Student: How does the starting design, a nanobody, sit on its target, a MoaD/ThiS family protein from Zooshikella?

Target sequence: MKLTVFLQGQLRHLIGKDEVVLSLPTPSLSVALHMLCELPFGSRLLAQDGSISPSILFFLGDQQICATDDVSFKHGDTLTLLSPISGG

Starting nanobody: QVQLQESGGGLVQAGGSLRLSCAASGNFSSLFRMGWYRQAPGKERELVASIILDVYTKYADSVKGRFTISRDNAKNTVYLQMNSLKPEDTAVYYCAARTLVYNPRTGELSEGYKYWGQGTQVTVSS

A model of the two together, with the target as the first chain:
Amino acid sequence: MKLTVFLQGQLRHLIGKDEVVLSLPTPSLSVALHMLCELPFGSRLLAQDGSISPSILFFLGDQQICATDDVSFKHGDTLTLLSPISGG
Amino acid sequence: QVQLQESGGGLVQAGGSLRLSCAASGNFSSLFRMGWYRQAPGKERELVASIILDVYTKYADSVKGRFTISRDNAKNTVYLQMNSLKPEDTAVYYCAARTLVYNPRTGELSEGYKYWGQGTQVTVSS
Repeated sequence: MKLTVFLQGQLRHLIGKDEVVLSLPTPSLSVALHMLCELPFGSRLLAQDGSISPSILFFLGDQQICATDDVSFKHGDTLTLLSPISGG
Repeated sequence: QVQLQESGGGLVQAGGSLRLSCAASGNFSSLFRMGWYRQAPGKERELVASIILDVYTKYADSVKGRFTISRDNAKNTVYLQMNSLKPEDTAVYYCAARTLVYNPRTGELSEGYKYWGQGTQVTVSS
């Protein structure tokens, strides 16, 4: 299953791309997030303790979700990661 | 540059149990998928069980309920607990693993090349 992951906000600037395509072996959010963390820029998704950074917002289509939700993707779903540009 | 070393094979009577272990070493950051395949004489190599991370498992129909795959990510080690063994389970068992590969030209992230161990013989006598 292929999942398109959109990168928005600071992530798009840092990475220089607005999307990544994942070839998922299972339609699981937790597997998708693990794969994203293995990317060359995946450390930008992590807090210092190795967990997913709480500053990243996740959307399934238009619906905001949590990184820990038990999501099973369906054909046509999209995942968006938004790292807001933080004002001090 | 993944090296896989199996252990725990041997001769066992039907109805018995064995536990296979496979330790990964080499230059890698993490292994995405680990698993076990087997090949009996005159047959093609077949998937027995695979595990992604330490939770997402898949089993061949012929071993469901009898075999359990598990994984210790801290030790980069995968295990296969084989219970209620049958003569039909006689084969060489191979450990396998995959890393992830990112293609920066296409933006695609997928499973990479499959690494294989040397194999360990399991023989189940009637």

Tutor: The structures and every change in binding are computed, not measured. Numbering runs sequentially along each chain, without an antibody scheme.

In the binder's CDR1, Ser30 hydrogen-bonds to target Glu38, and Phe32 nestles against Pro25 and the helix residues Val31, His34 and Met35. In CDR2, Ile52 meets target Pro25, Leu53 meets His34, and Tyr56 lies near the start of that helix. CDR3 pairs with a target strand, through backbone hydrogen bonds from Gly107 to Val21 and from Leu109 to Val21 and Ser23. Nearby, binder Leu100 rests on target Met35 and Glu38, and Tyr102 on Leu39 and Pro40.

Student: Is the p.Arg33Tyr variant a stronger binder than the starting design?

Tutor: No, it is predicted to be far weaker. Binder Arg33, in CDR1, only grazes target Pro25, yet tyrosine leaves no reliable placement for the nanobody. So slight a contact doesn't explain the loss.

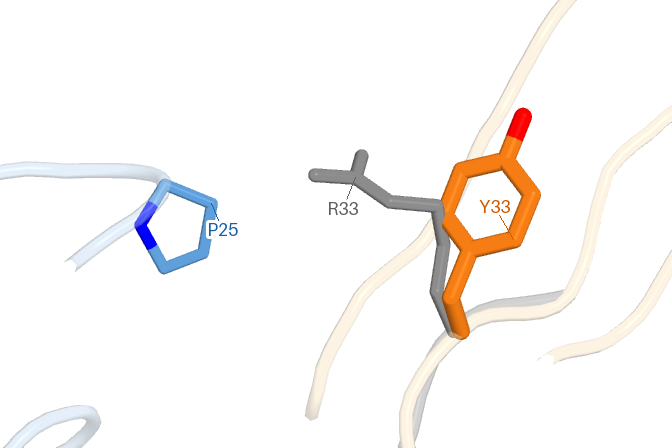
The p.Arg33Tyr swap overlaid on the earlier pose near Pro25, with the old side chain gray, the new one orange and target residues blue. Each close-up shows one of several predicted models, with close polar atoms joined by dashes; only those that persist from model to model count as bonds in the text.

Student: In the model, does p.Arg33Gln tighten or loosen the complex?

Tutor: It loosens it greatly. Glutamine keeps a flexible polar side chain near target Pro25, but the pose becomes uncertain. Arginine may help shape its own loop, though the contacts can't establish that.

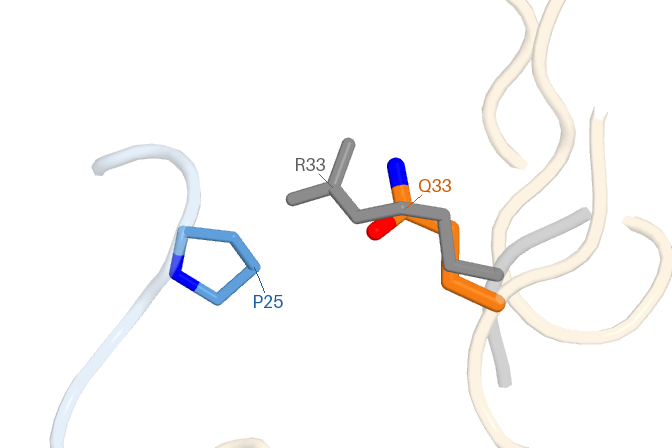
The p.Arg33Gln swap beside target Pro25.

Student: Say we engineer in p.Leu53Glu and p.Leu109Asn. Gain, loss, or no real change?

Tutor: A large predicted loss, with no dependable pose. Binder Leu53 rests on target His34, and Leu109 on Leu22, Met35 and Leu39. Polar groups may be costly to bury there, but either swap could be responsible.

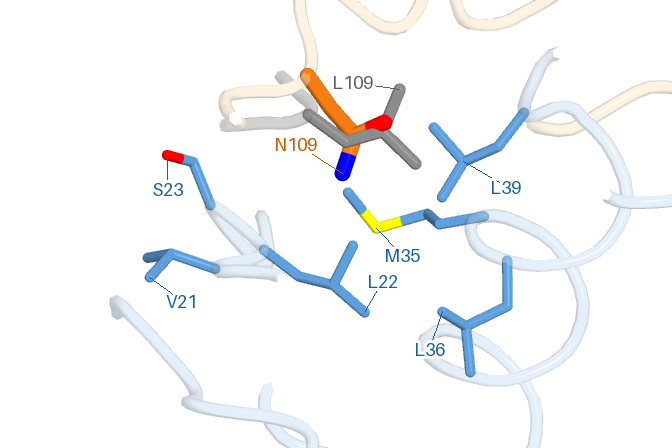
The p.Leu109Asn swap among target Val21, Leu22, Ser23, Met35 and Leu39.

Student: Does p.Leu109Trp make a stronger binder?

Tutor: No, a far weaker one in the prediction, with no settled position. Tryptophan is hydrophobic like leucine, but its double ring probably can't fit between the target's strand and helix while the backbones stay paired.

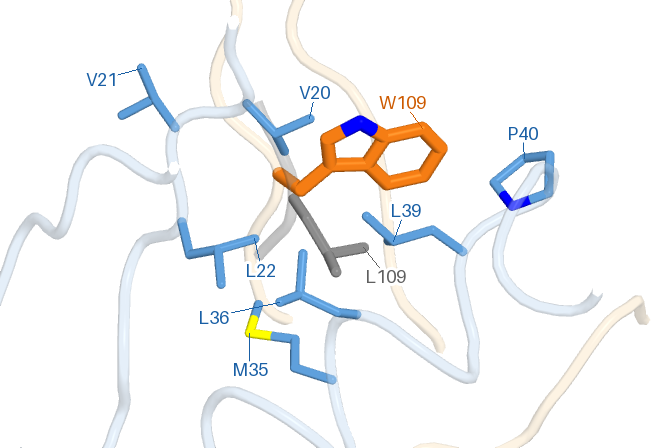
The p.Leu109Trp swap near target Val21, Leu22, Met35 and Leu39.

Student: Do p.Phe32Val and p.Tyr56Leu together tighten or loosen the modelled complex?

Tutor: They loosen it sharply, leaving the pose unresolved. Valine has less reach than Phe32 across the target helix, and leucine lacks the Tyr56 hydroxyl, a likely contributor to its hydrogen bonds with target Ser28 and Ser30. Either could matter.

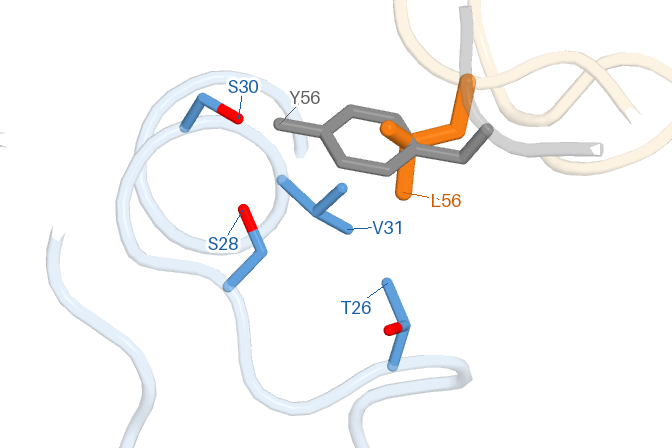
The p.Tyr56Leu swap by target Thr26, Ser28, Ser30 and Val31.

Student: Suppose we combine p.Ile52Tyr, p.Glu108Leu and p.Leu109Ile. Gain or loss?

Tutor: A heavy computed loss, without a trustworthy pose. Binder Glu108 forms a salt bridge with target Lys2 and a hydrogen bond with Ser23, which a leucine side chain can't replace. But tyrosine also adds bulk by target Pro25, and isoleucine branches close to the paired backbone, so the cause stays open.

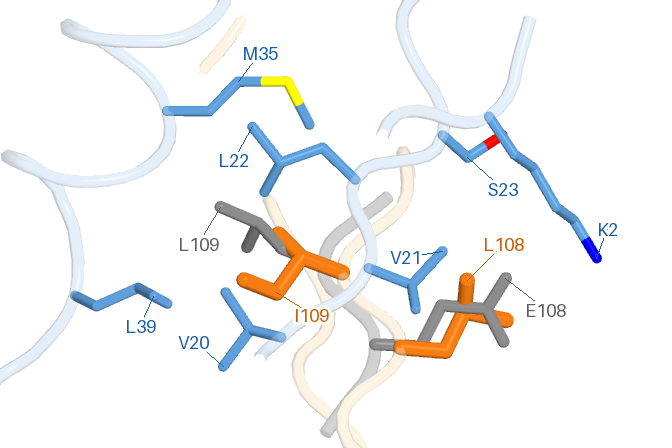
The p.Leu109Ile and p.Glu108Leu swaps near target Lys2, Val21, Leu22 and Ser23.

Student: Is the variant with p.Ser29Leu and p.Leu109Lys any stronger?

Tutor: No, it is predicted to be much weaker and has no clear placement. Binder Ser29, in CDR1, only brushes target Glu38. I suspect the lysine more, since it brings charge to Leu109's hydrophobic site, but the swaps aren't separated.

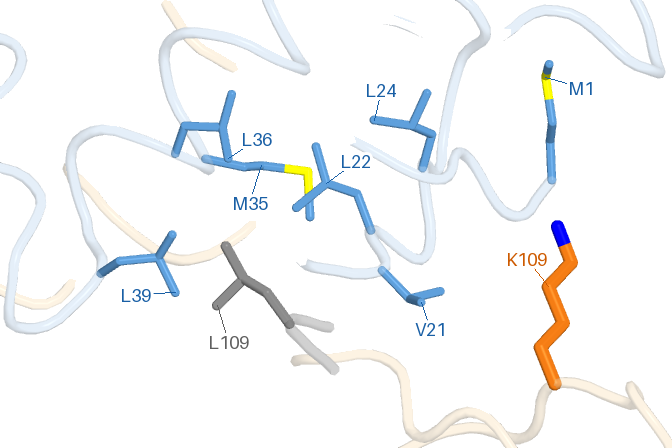
The p.Leu109Lys swap overlaid on the earlier pose near target Leu22, Met35 and Leu39.

Student: What does p.Leu109Tyr do to the modelled complex?

Tutor: It loosens it greatly, and no convincing arrangement remains. Like tryptophan, tyrosine seems too bulky for the space that target Leu22, Met35 and Leu39 offer.

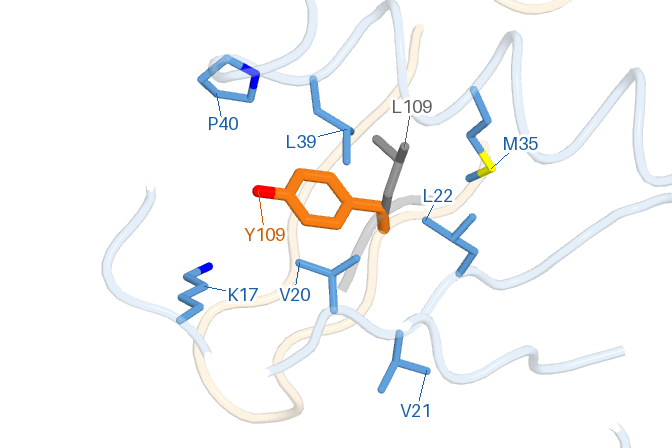
The p.Leu109Tyr swap near target Val21, Leu22, Met35 and Leu39.

Student: Say we introduce p.Phe32Met, p.Glu108Trp and p.Glu111Leu. Which way does binding go?

Tutor: Far down in the prediction, with the pose in doubt. The binder gives up its aromatic ring against the helix and its charged partner for target Lys2, while Glu111 only skims target Pro25. No single swap can be blamed.

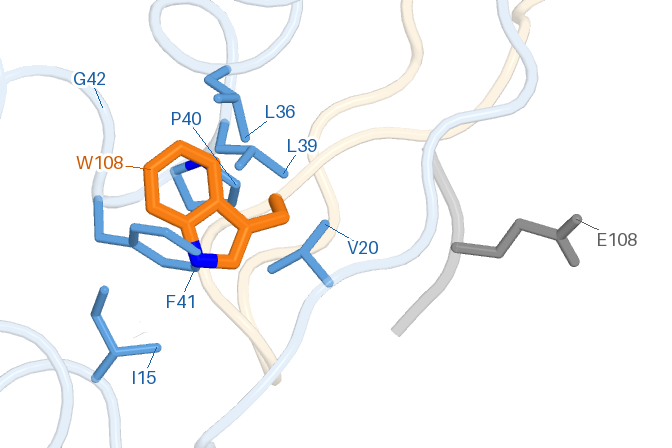
The p.Glu108Trp swap overlaid on the earlier pose, with target Val20, Leu39, Pro40 and Phe41.

Student: Do p.Phe32Tyr, p.Leu109Met and p.Ser110Gly give a stronger binder?

Tutor: No, the model makes it far weaker and can't place it reliably. Tyrosine adds a hydroxyl at Phe32's largely nonpolar contact, and methionine lengthens residue 109. Ser110 hardly meets target Ser23 and Met35, but glycine could slacken CDR3. Any of these might contribute.

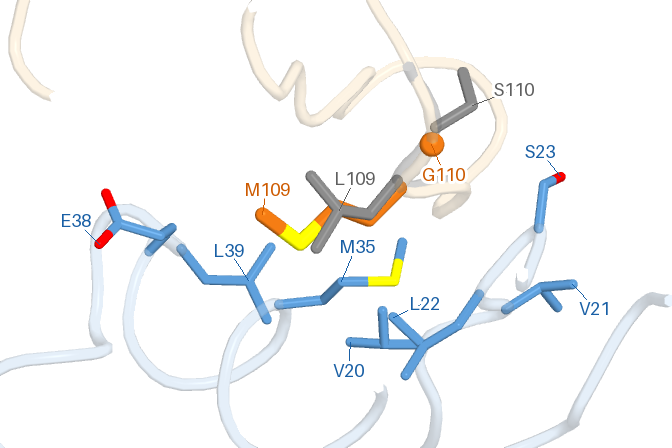
The p.Leu109Met and p.Ser110Gly swaps near target Leu22, Ser23, Met35 and Leu39.

Student: With p.Pro104Glu and p.Leu109Ala, is the modelled complex tighter or looser?

Tutor: Tighter, so this becomes the current lead. Binder Glu104, in CDR3, keeps proline's backbone hydrogen bond to target Lys17. Ala109 keeps the strand pairing and the Leu39 contact, but no longer reaches Leu22 or Met35.

Elsewhere, binder Leu53 gains target Glu38, Val55 gains His34 and Glu111 settles on Pro25, while Glu108 loses its bonds to Lys2 and Ser23. A small residue 109 may let the nanobody seat better, though neither swap earns the credit alone.

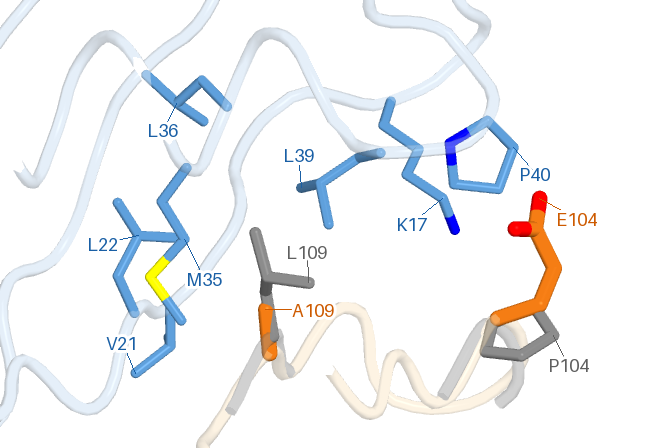
The p.Leu109Ala and p.Pro104Glu swaps with target Lys17, Val21, Leu22, Met35 and Leu39.

Student: Say we add p.Val55Phe to that lead. Gain, loss, or no real change?

Tutor: No real predicted change, so it isn't kept. In CDR2, valine rests on target His34, and the ring extends to target Ser30 and Val31. Binder Tyr56 also gains a hydrogen bond to Thr26, and Tyr102 reaches Phe41. The added contacts bring no evident benefit.

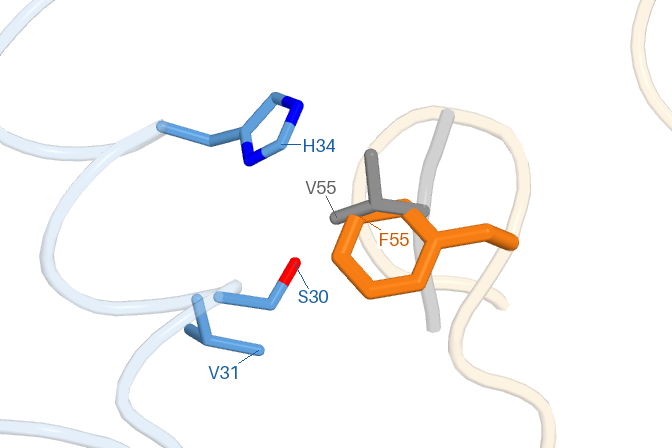
The p.Val55Phe swap beside target Ser30, Val31 and His34.

Student: Is a variant with p.Leu100Phe and p.Ala109Asn stronger than the current lead?

Tutor: No, it is predicted to be far weaker, with an uncertain pose. Binder Leu100 fits against target Met35, Glu38 and Leu39, where a ring may crowd. Asparagine again puts a polar group by Leu39, but here too it has company.

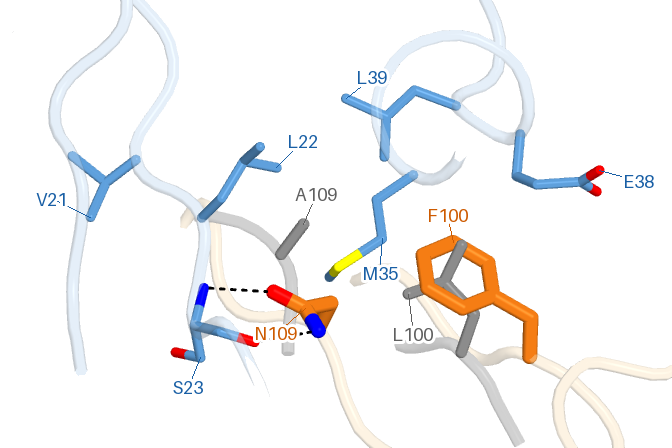
The p.Ala109Asn and p.Leu100Phe swaps near target Val21, Ser23, Met35, Glu38 and Leu39.

Student: Does p.Leu53Ala tighten or loosen the complex in the model?

Tutor: It tightens it and becomes the current lead. Alanine keeps leucine's contact with target His34 but drops Glu38. Binder Phe32 gains His34, Val55 shifts from His34 to target Ser30, and Tyr102 reaches Phe41. This swap stands alone, and trimming it plausibly gives its neighbours room to settle on the helix.

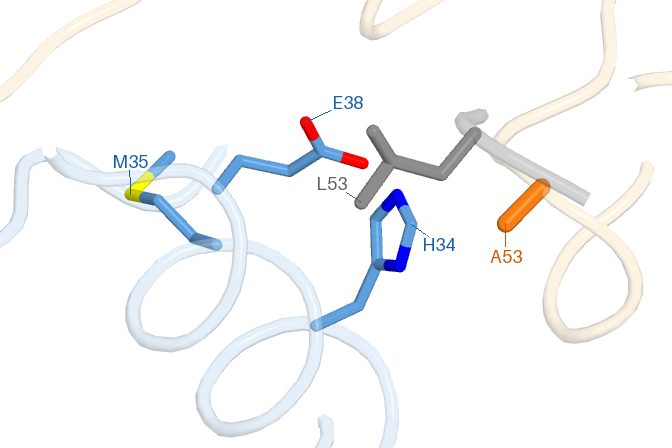
The p.Leu53Ala swap facing target His34, Met35 and Glu38.

Student: Suppose we make p.Phe32Asp, p.Arg33Gly and p.Val55Ala. Gain or loss?

Tutor: A large predicted loss, with no credible pose. In the lead, Phe32 covers target Pro25, His34 and Met35, Arg33 leans on Pro25, and Val55 meets Ser30 and Val31. All three shrink, and aspartate adds charge at a mostly nonpolar patch, so their effects can't be untangled.

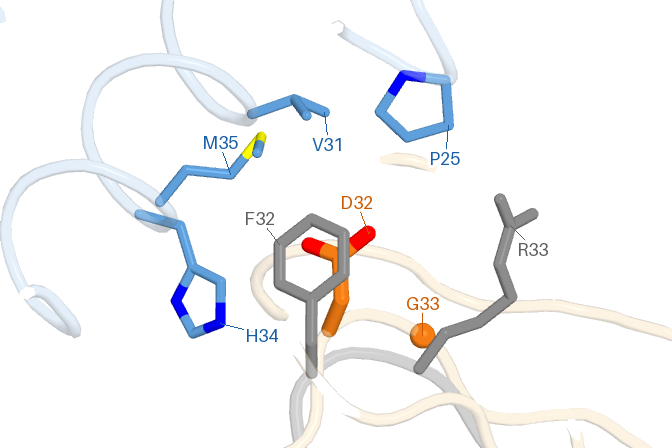
The p.Phe32Asp and p.Arg33Gly swaps near target Pro25, Val31, His34 and Met35.

Student: Do p.Val55Phe, p.Lys58Glu and p.Lys114Phe together make a stronger binder?

Tutor: Yes, stronger in the prediction, and all three enter the current lead. Phe55 adds target His34 to valine's contacts with Ser30 and Val31. Binder Tyr56 gains a hydrogen bond to Thr26, while Arg33 eases off Pro25.

Binder positions 58 and 114, in CDR2 and CDR3, have no lasting target contact before or after. Since Phe55 alone made no real difference earlier, it may need Ala53 beside it, or the other swaps may help indirectly.

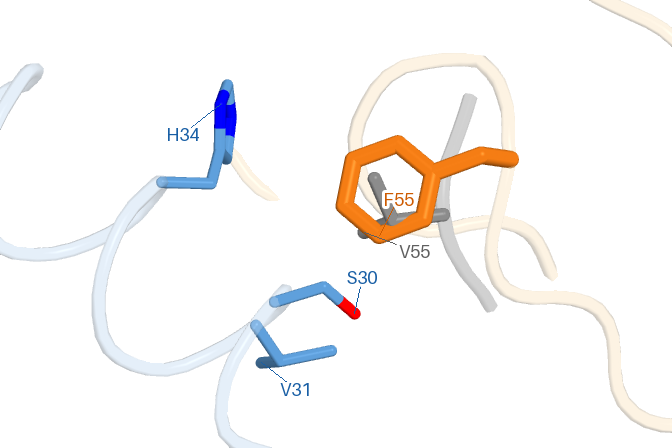
The p.Val55Phe swap with target Ser30, Val31 and His34.

Student: Do p.Tyr102Gly and p.Glu108Met tighten or loosen the modelled complex?

Tutor: They loosen it severely, leaving no firm pose. Glycine removes the ring lying on target Leu39, Pro40 and Phe41. Binder Glu108 now only brushes target Val21, so the missing ring is the likelier cause, though that isn't isolated.

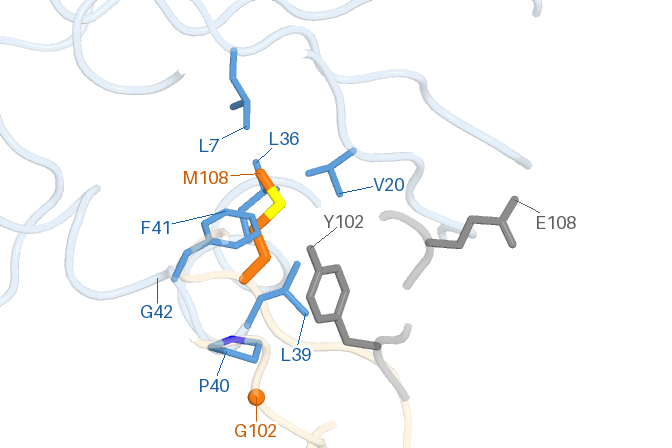
The p.Tyr102Gly and p.Glu108Met swaps overlaid on the earlier pose near target Leu39, Pro40 and Phe41.

Student: Say we engineer in p.Arg33His. Gain, loss, or no real change?

Tutor: No real predicted change, so arginine stays. Both side chains just graze target Pro25. Binder Ile52 picks up Pro25 and Leu100 picks up Leu39, while Tyr102 loses Phe41. The contacts don't explain why histidine is tolerated here when tyrosine and glutamine were costly in the starting design.

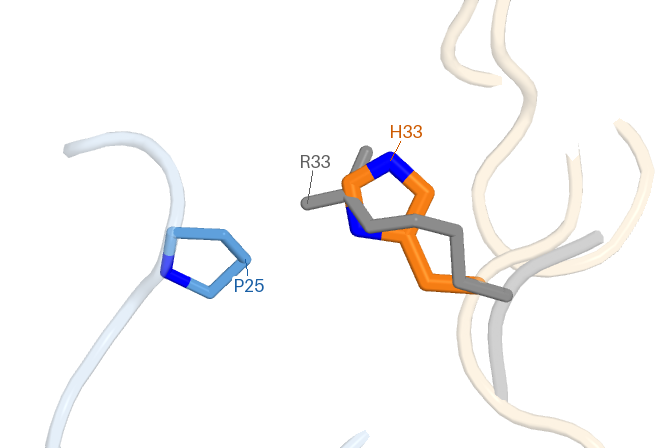
The p.Arg33His swap beside target Pro25.

Student: Is the variant with p.Ser30Lys and p.Phe55His stronger than the current lead?

Tutor: No, it is predicted to be far weaker. Binder Lys30 lies against target Glu38 and replaces serine's hydrogen bond with a salt bridge. But His55 only skims target Ser30, giving up phenylalanine's hold on Val31 and His34. That lost packing may outweigh the charge pair, although lysine could carry its own cost.

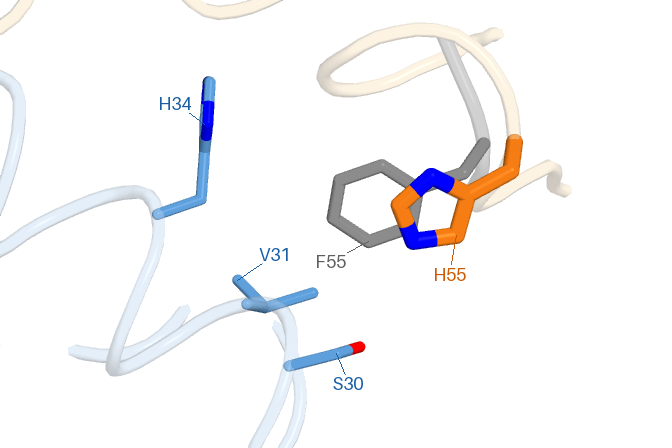
The p.Phe55His swap by target Ser30, Val31 and His34.

Student: Which design comes out best overall?

Tutor: The one carrying p.Leu53Ala, p.Val55Phe, p.Lys58Glu, p.Pro104Glu, p.Leu109Ala and p.Lys114Phe. It is predicted to bind far better than the start, with a confidently modelled interface.

Its sequence is: QVQLQESGGGLVQAGGSLRLSCAASGNFSSLFRMGWYRQAPGKERELVASIIADFYTEYADSVKGRFTISRDNAKNTVYLQMNSLKPEDTAVYYCAARTLVYNERTGEASEGYFYWGQGTQVTVSS

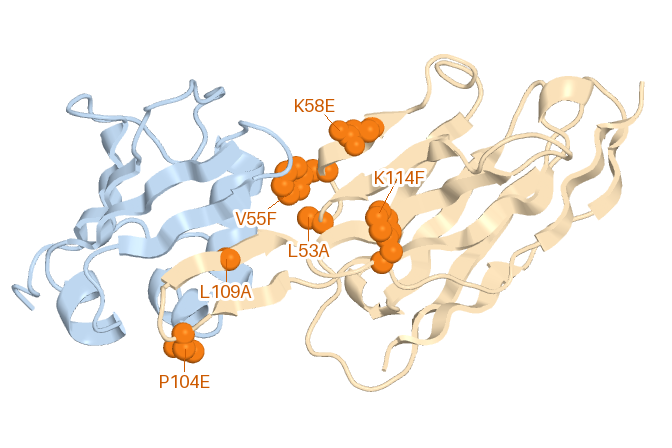
The whole final complex, with the target pale blue, the binder pale orange and the side chains that differ from the start as orange spheres.

Student: So what does this target want from a binder?

Tutor: The predictions favor a CDR3 whose backbone pairs with target Val21 and Ser23 through Gly107 and Ala109, and reaches Lys17 through residue 104. They also favor hydrophobic cover along the helix and adjoining loops: binder Phe32 on Pro25, His34 and Met35, Leu100 on Met35 and Glu38, and Tyr102 on Leu39, Pro40 and Phe41. Phe55 suits the patch around Val31 and His34, although its own benefit is unproven. Binder Ser30 and Tyr56 supply hydrogen bonds to target Glu38 and Thr26.

Small side chains are favored at binder position 53 and, less certainly, at 109. Avoid bulky rings at 109, and be wary of polar groups there, of removing the aromatics at 32, 55, 56 and 102, and of changing Arg33. Much of that caution rests on combined swaps. In these predictions, fit seems to matter more than extra contacts or a salt bridge.